User: The target is an Fe/B12 periplasmic-binding domain-containing protein from Chroogloeocystis siderophila: MGKTCVPLNPQRVVTIDPFSLENVLAFGIQPVGVAASSDWLEDRDYLRDSLLNIETVGDFTQPSLEKILTLKPDLILGLTEDKKIYSQLMQIAPTILFDFASSGQWKDILMHNAETLGMTDVANQLMMAYSEALLKVE

The starting binder is this nanobody: EVQLVESGGGLVQPGGSLRLSCTASGMISFILGMGWYRQAPGNQRELAATISYRGNTDYADSVKGRFTISRDKNTVYLQMNSLKPEDTAVYYCHLRDYLSPGDVRDYWGQGTQVTVSS

Folding the sequences together gives this model.
């Protein structure tokens, strides 16, 4: 799903999975719409303030294409689990679906999101922090 | 902490059917997927079927067309038709939970025995 022409500086980002959502927020980007389950958000107070003024476009298991369309995004981020609706998402905006087949691939996905958003330096810093935290938990 | 409780195993004749179920409980964050793995005596545990949070399914070649995985919220099912002696194994429920970037956890049930014998 990676043949999409991505704008150099996206302004209206929609995320439809929890990994993409947490990535764009960590990069300091405010999405215009998020697919998010209310139960999932209730356990994450740190996200509530970040998402206060952001439109919910369905939940992670059932993103609302209708609501996404009304937001007029210029970039949609999701995982390859959304491949069945990829053509529909592309009719709305450039769409990148990342392969999250195992926990070991999260670093590659984060770096690809960072490259897409022009945030490679921030992502490198986050990768250093994640690697340090994982070693200490051992 | 997530707990997985399996049911539906048992003894069945070749050609018969069984329906396994597995219910997850506890502090679940976001289920990326659920599935069934199986392990026959002397073998390594192998994938039988998985279903993602979007409903995308994957099956081992040896069970395609005979097994059907499905999910309803925190419960995953495996409909096993046209059972063969080769399907005899302990079937383990699996759940992959997303907590945060870099914290994805795998949970396993204790297993349920399926025996296909004349």
């Amino acid at each position: 799903m990676g043949k999409t022409c991505v704008p150099l500086n996206p302004q209206r980002v929609v995320t439809i999975d929890p990994f993409s959502l947490e990535n764009v927020l960590a990069f300091g980007i405010q999405p215009v719409g998020v697919a998010a389950s209310s139960d999932w958000l209730e356990d994450r107070d740190y996200l509530r303030d970040s998402l206060l003024n952001i439109e919910t476009v369905g939940d992670f298991t059932q993103p609302s294409l209708e609501k996404i369309l009304t937001l007029k995004p210029d970039l949609i981020l999701g995982l390859t689990e959304d491949k069945k609706i990829y053509s529909q998402l592309m009719q709305i905006a450039p769409t990148i679906l990342f392969d999250f087949a195992s926990s070991g691939q999260w670093k590659d996905i984060l770096m690809h999101n960072a490259e897409t958003l022009g945030m490679t330096d921030v992502a490198n810093q986050l990768m250093m922090a994640y690697s340090e935290a994982l070693l200490k938990v051992e | 902490e997530v707990q997985l409780v399996e049911s539906g195993g048992g003894l069945v004749q070749p050609g018969g059917s069984l329906r396994l179920s597995c219910t997850a409980s506890g502090m679940i964050s976001f289920i990326l997927g659920m599935g069934w793995y199986r392990q026959a005596p002397g073998n390594q545990r192998e994938l039988a079927a998985t279903i993602s949070y979007r409903g995308n399914t994957d099956y081992a070649d040896s069970v395609k067309g005979r097994f059907t995985i499905s999910r309803d919220k925190n419960t995953v099912y495996l409909q096993m038709n046209s059972l063969k002696p080769e399907d005899t194994a302990v079937y383990y429920c699996h759940l992959r939970d997303y907590l945060s970037p870099g914290d994805v956890r795998d949970y396993w049930g204790q297993g349920t025995q399926v025996t296909v014998s004349s």

How does it sit?

Advisor: All three CDR loops touch the target. Numbering each chain sequentially, CDR1's F30 lies against target P18, W40 and F60, while S29 hydrogen-bonds to target R44. In CDR2, Y53 rests on target F60, T61 and E81, and R54 forms a salt bridge with target D82. CDR3 reaches target P18, F19, E22 and F100. These structures are computed, and every verdict on binding is a prediction from the modeled interface rather than a measurement.

User: What does P101M do in CDR3?

Advisor: It is predicted to strengthen binding, and becomes the current lead. Proline lay against target F19 and E22. Methionine keeps the E22 contact and adds a backbone hydrogen bond to it, plausibly because it has the amide hydrogen that proline lacks. Binder Y98 also gains contact with target F100.

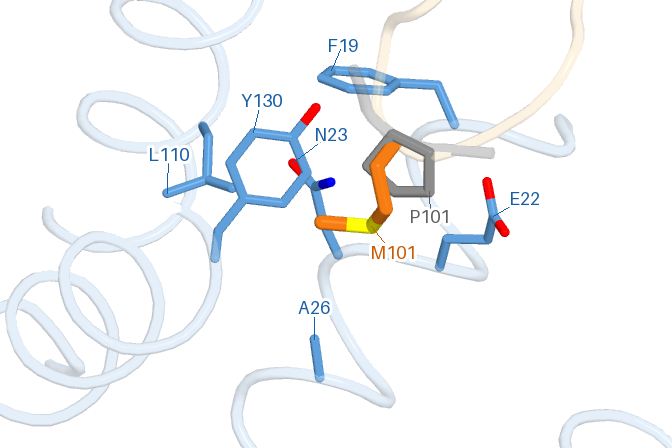
P101M near target F19 and E22, with the old side chain gray, the new one orange and target residues blue. Each close-up shows one of several predicted models, with close polar atoms joined by dashes; the text goes by what most predictions agree on, which may be fewer bonds.

User: And Y53L, in CDR2?

Advisor: That is a far poorer predicted binder than the current lead. Tyrosine covers target F60, T61 and E81, whereas leucine only grazes the first two. A branched aliphatic chain seems unable to replace the broad, flat ring.

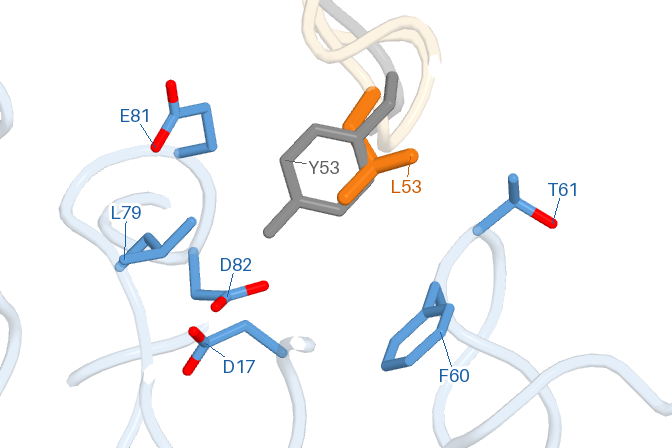
Y53L beside target F60, T61 and E81.

User: What about F30Y in CDR1?

Advisor: It is predicted to weaken binding sharply. The ring still meets target P18, W40 and F60, though binder Y53 loses target T61. The contacts hardly explain so large a drop; the added hydroxyl may be costly in this nonpolar patch.

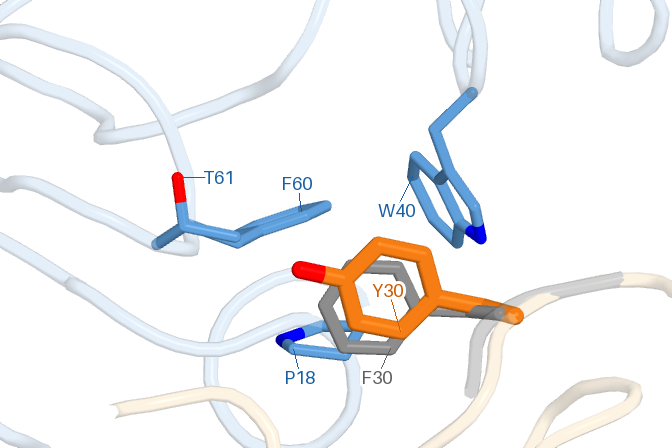
F30Y among target P18, W40 and F60.

User: How does N56R fare in CDR2?

Advisor: The substitution is predicted to be deleterious. In the current lead, asparagine hydrogen-bonds to the backbone of target E81 and lies against K84. Arginine gives up both and brings its positive charge close to target K83, which probably repels it.

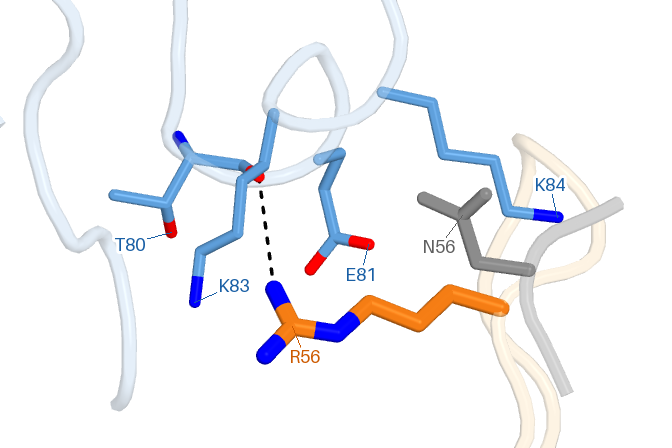
N56R near target E81, K83 and K84.

User: What happens with R54K/Y98V, spanning CDR2 and CDR3?

Advisor: Predicted binding is much weaker. Lysine keeps the salt bridge to target D82, but trades contacts with I16 and P63 for T61. Valine still touches target F19 and F100, but loses tyrosine's packing on P18 and E22 and its hydrogen bond to E22. Either substitution could be responsible, and keeping the charge does not rescue the pair.

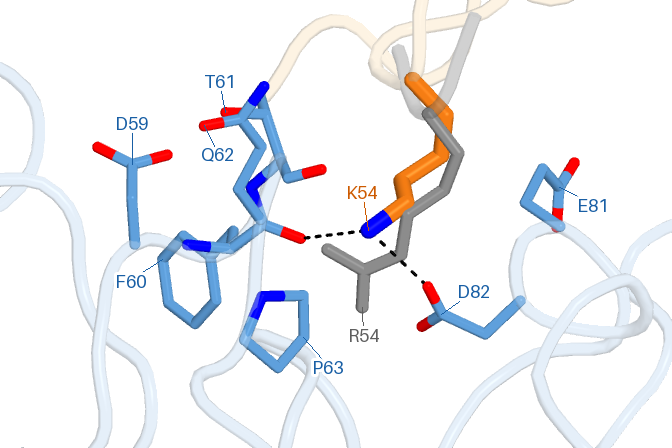
R54K with target F60, T61, P63 and D82.

User: And D58N/V104W, in the same two loops?

Advisor: This pair makes a poorer predicted binder. Binder position 58 has no lasting target contact either way. Tryptophan keeps valine's contact with target F100 and extends to S102 and S103. In CDR2, S52 and N56 gain hydrogen bonds to target E81, while N56 loses target K84. The contacts give no clear reason for the decline.

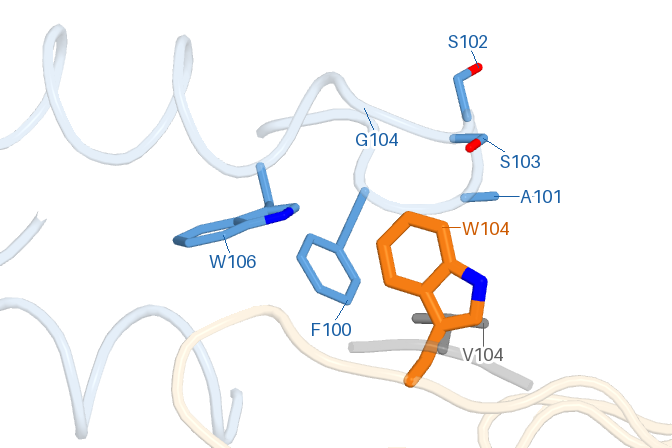
V104W beside target F100, S102 and S103.

User: What does M101F do?

Advisor: It is predicted to be neutral, so methionine stays. Phenylalanine preserves the packing and backbone hydrogen bond with target E22 and also reaches Y130. The site apparently accepts either large hydrophobic side chain.

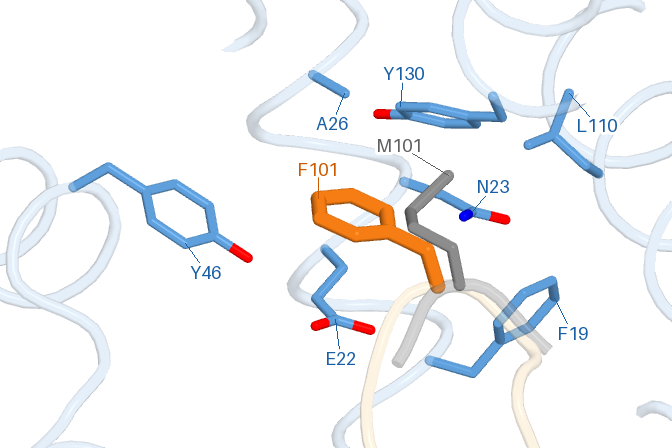
M101F near target E22 and Y130.

User: How about G55Q in CDR2?

Advisor: Predicted binding is essentially unchanged, and the substitution is not kept. Neither glycine nor glutamine holds a contact with the target, which probably explains the tolerance.

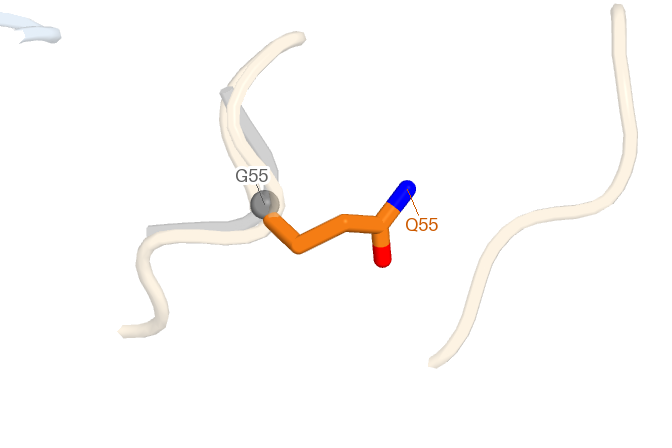
G55Q, with no target residue near enough to draw.

User: What comes of S29P in CDR1?

Advisor: Binding is predicted to weaken. Serine's hydrogen bond to target R44 disappears, and proline merely brushes W40 and R44. Its nonpolar ring has little to offer an arginine that favors a hydrogen-bond acceptor.

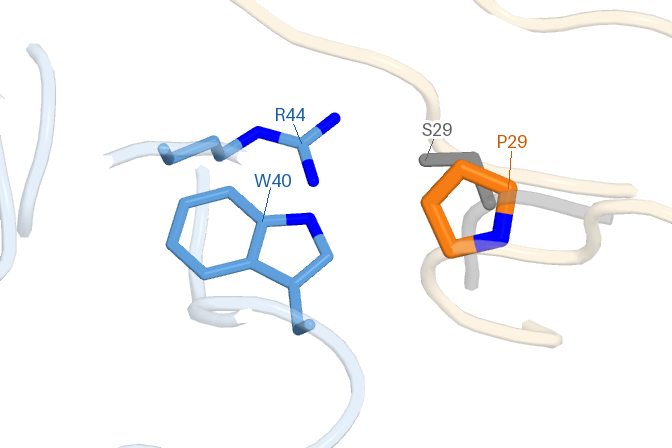
S29P next to target W40 and R44.

User: And Y53E?

Advisor: It is predicted to be strongly deleterious. Glutamate retains only target T61, losing F60 and E81. A negative charge may be unwelcome near target E81, but uncharged leucine also fared badly, so the missing aromatic ring is the likelier common cause.

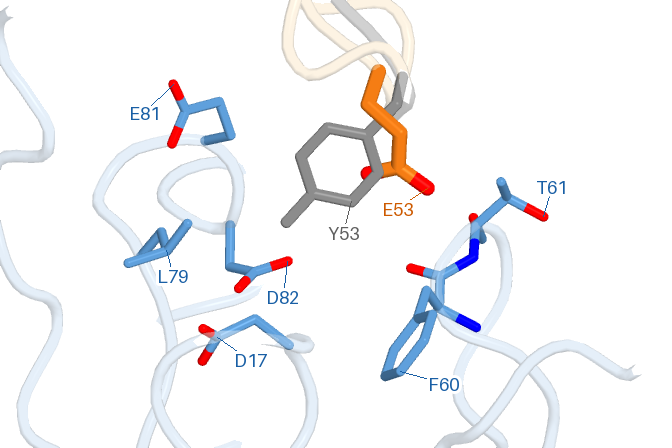
Y53E near target F60, T61 and E81.

User: What does the round with S29Y/R54E show?

Advisor: A much poorer predicted binder. The model cannot place it reliably, so its contacts are unknown. In the current lead, these positions supply the hydrogen bond to target R44 and the salt bridge to D82. Reversing a charge beside target E81 and D82 is a plausible cause, but tyrosine may contribute too.

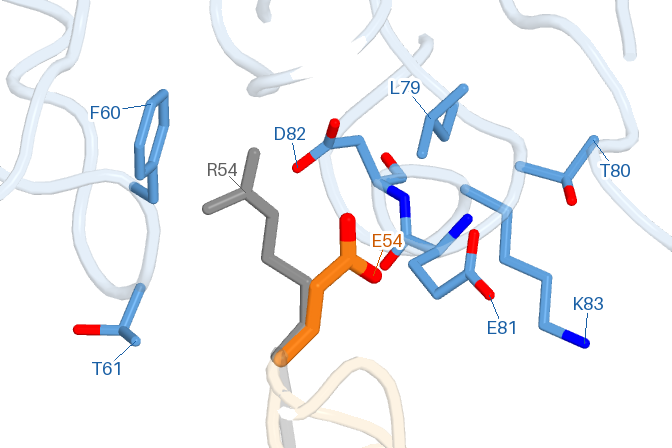
R54E, laid onto the earlier design's pose, near target E81 and D82.

User: What about S100Y/G102V in CDR3?

Advisor: Together they are predicted to weaken binding greatly. The original small residues only skim the target, whereas tyrosine meets target Y46 and valine presses on F19 and W106. Meanwhile, binder Y53 loses target T61 and binder Y98 loses target F100. The added bulk, or the loss of glycine's flexibility, may disturb how the loop sits.

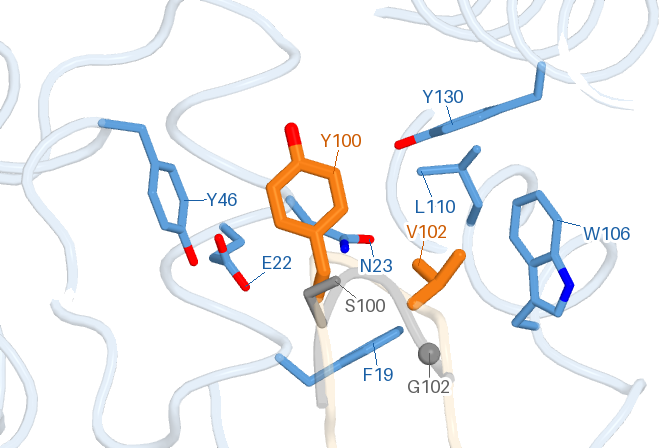
S100Y/G102V with target F19, Y46 and W106.

User: How does G55F/V104P turn out?

Advisor: The pair is predicted to be beneficial, and joins P101M in the current lead. Binder F55 makes no persistent contact, and P104 touches target F100 just as valine did. The gains appear at binder M101, which now meets target F19, N23 and L110. Proline may hold CDR3 in a favorable shape, though this round cannot separate the substitutions.

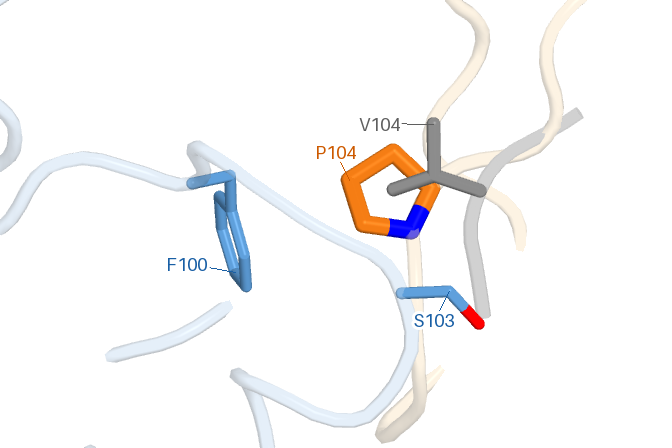
V104P beside target F100 and S103.

User: And S29D?

Advisor: It gives a better predicted binder and becomes the current lead. Serine's hydrogen bond to target R44 becomes a salt bridge, and aspartate also hydrogen-bonds to target W40. A carboxylate seems well matched to the arginine's charge and the tryptophan's ring NH.

CDR3 shifts too. Its Y98 gains a hydrogen bond to the backbone of target P18, and its S100 one to target E22. Binder M101 reaches target Y130 but leaves F19, and the backbone hydrogen bonds from L99 to target R44 and from M101 to target E22 are lost.

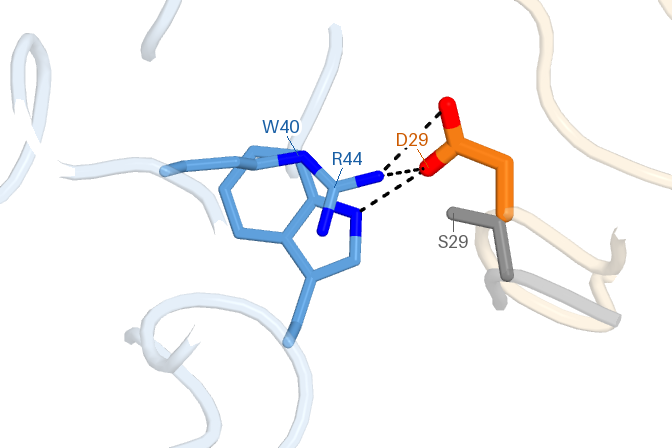
S29D with target W40 and R44.

User: What does F55N do?

Advisor: The change is predicted to be neutral, and F55 is retained. Phenylalanine has no stable contact, and asparagine only grazes target K84. The ring thus looks dispensable, hinting that V104P mattered more in the earlier pair.

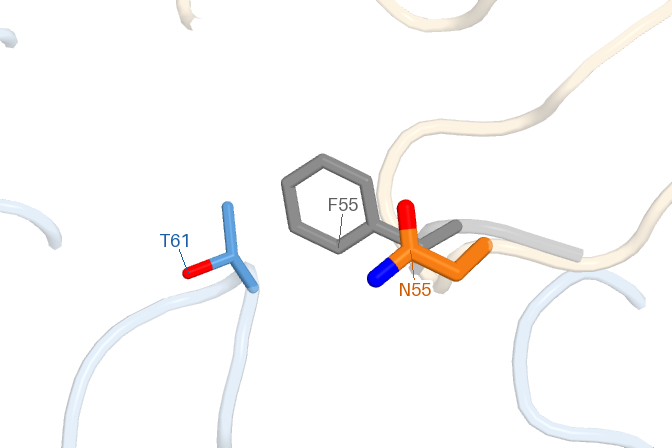
F55N near target T61.

User: What about L99P/M101P in CDR3?

Advisor: Predicted binding falls steeply. Binder position 99 has no settled contact before or after, but methionine's packing against target W106 and Y130 vanishes. Binder D29 loses its hydrogen bond to target W40, and Y98 loosens its hold on target P18 and E22. The prolines may distort the loop as well as removing hydrophobic reach.

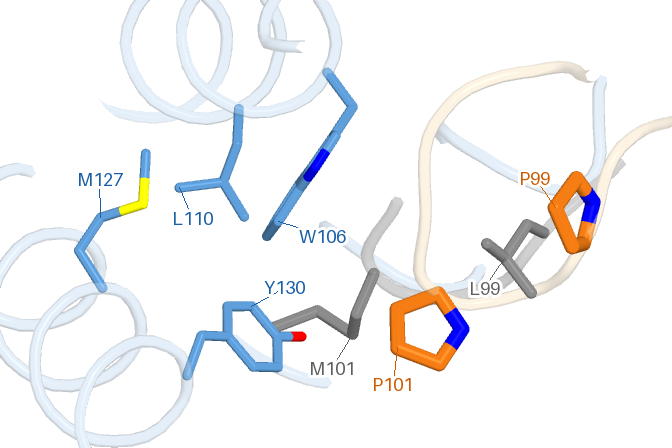
L99P/M101P near target W106 and Y130.

User: Which design comes out best overall?

Advisor: The one carrying S29D/G55F/P101M/V104P, a far better predicted binder than the start, with a confidently modeled interface: EVQLVESGGGLVQPGGSLRLSCTASGMIDFILGMGWYRQAPGNQRELAATISYRFNTDYADSVKGRFTISRDKNTVYLQMNSLKPEDTAVYYCHLRDYLSMGDPRDYWGQGTQVTVSS

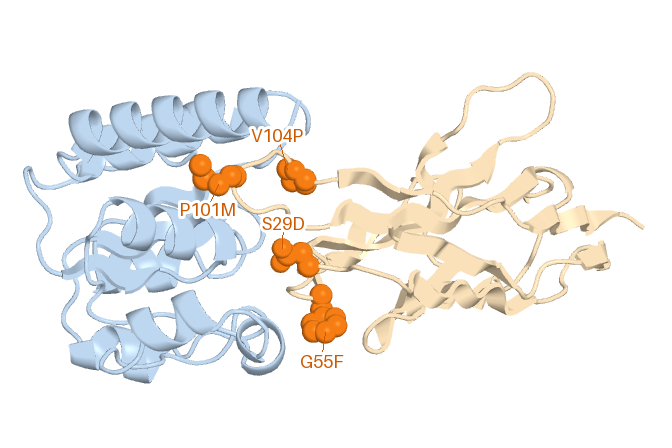
The whole final complex, with the target pale blue, the binder pale orange and side chains that differ from the start as orange spheres.

User: So what does this target want from a binder?

Advisor: The predictions favor aromatic packing flanked by matched charges. In CDR1, that means aspartate at 29 for target R44 and W40, and phenylalanine at 30 for the P18, W40 and F60 patch. In CDR2, it means tyrosine at 53 over target F60, T61 and E81, and asparagine at 56 for the E81 backbone. Binder R54, paired with target D82, and Y98, spanning target P18, F19, E22 and F100, also look worth keeping, though neither was changed alone.

In CDR3, the predictions favor a large hydrophobic residue at 101, facing target W106 and Y130, and probably proline at 104 against target F100. Binder D103, never varied, hydrogen-bonds to the backbone of target G104, Q105 and W106 in the final model. Binder position 55 appears permissive.

The predictions argue against a hydroxyl on the ring at binder position 30, losing the ring at 53, positive charge at 56, proline at 29 or 101, and enlarging 100 and 102 together.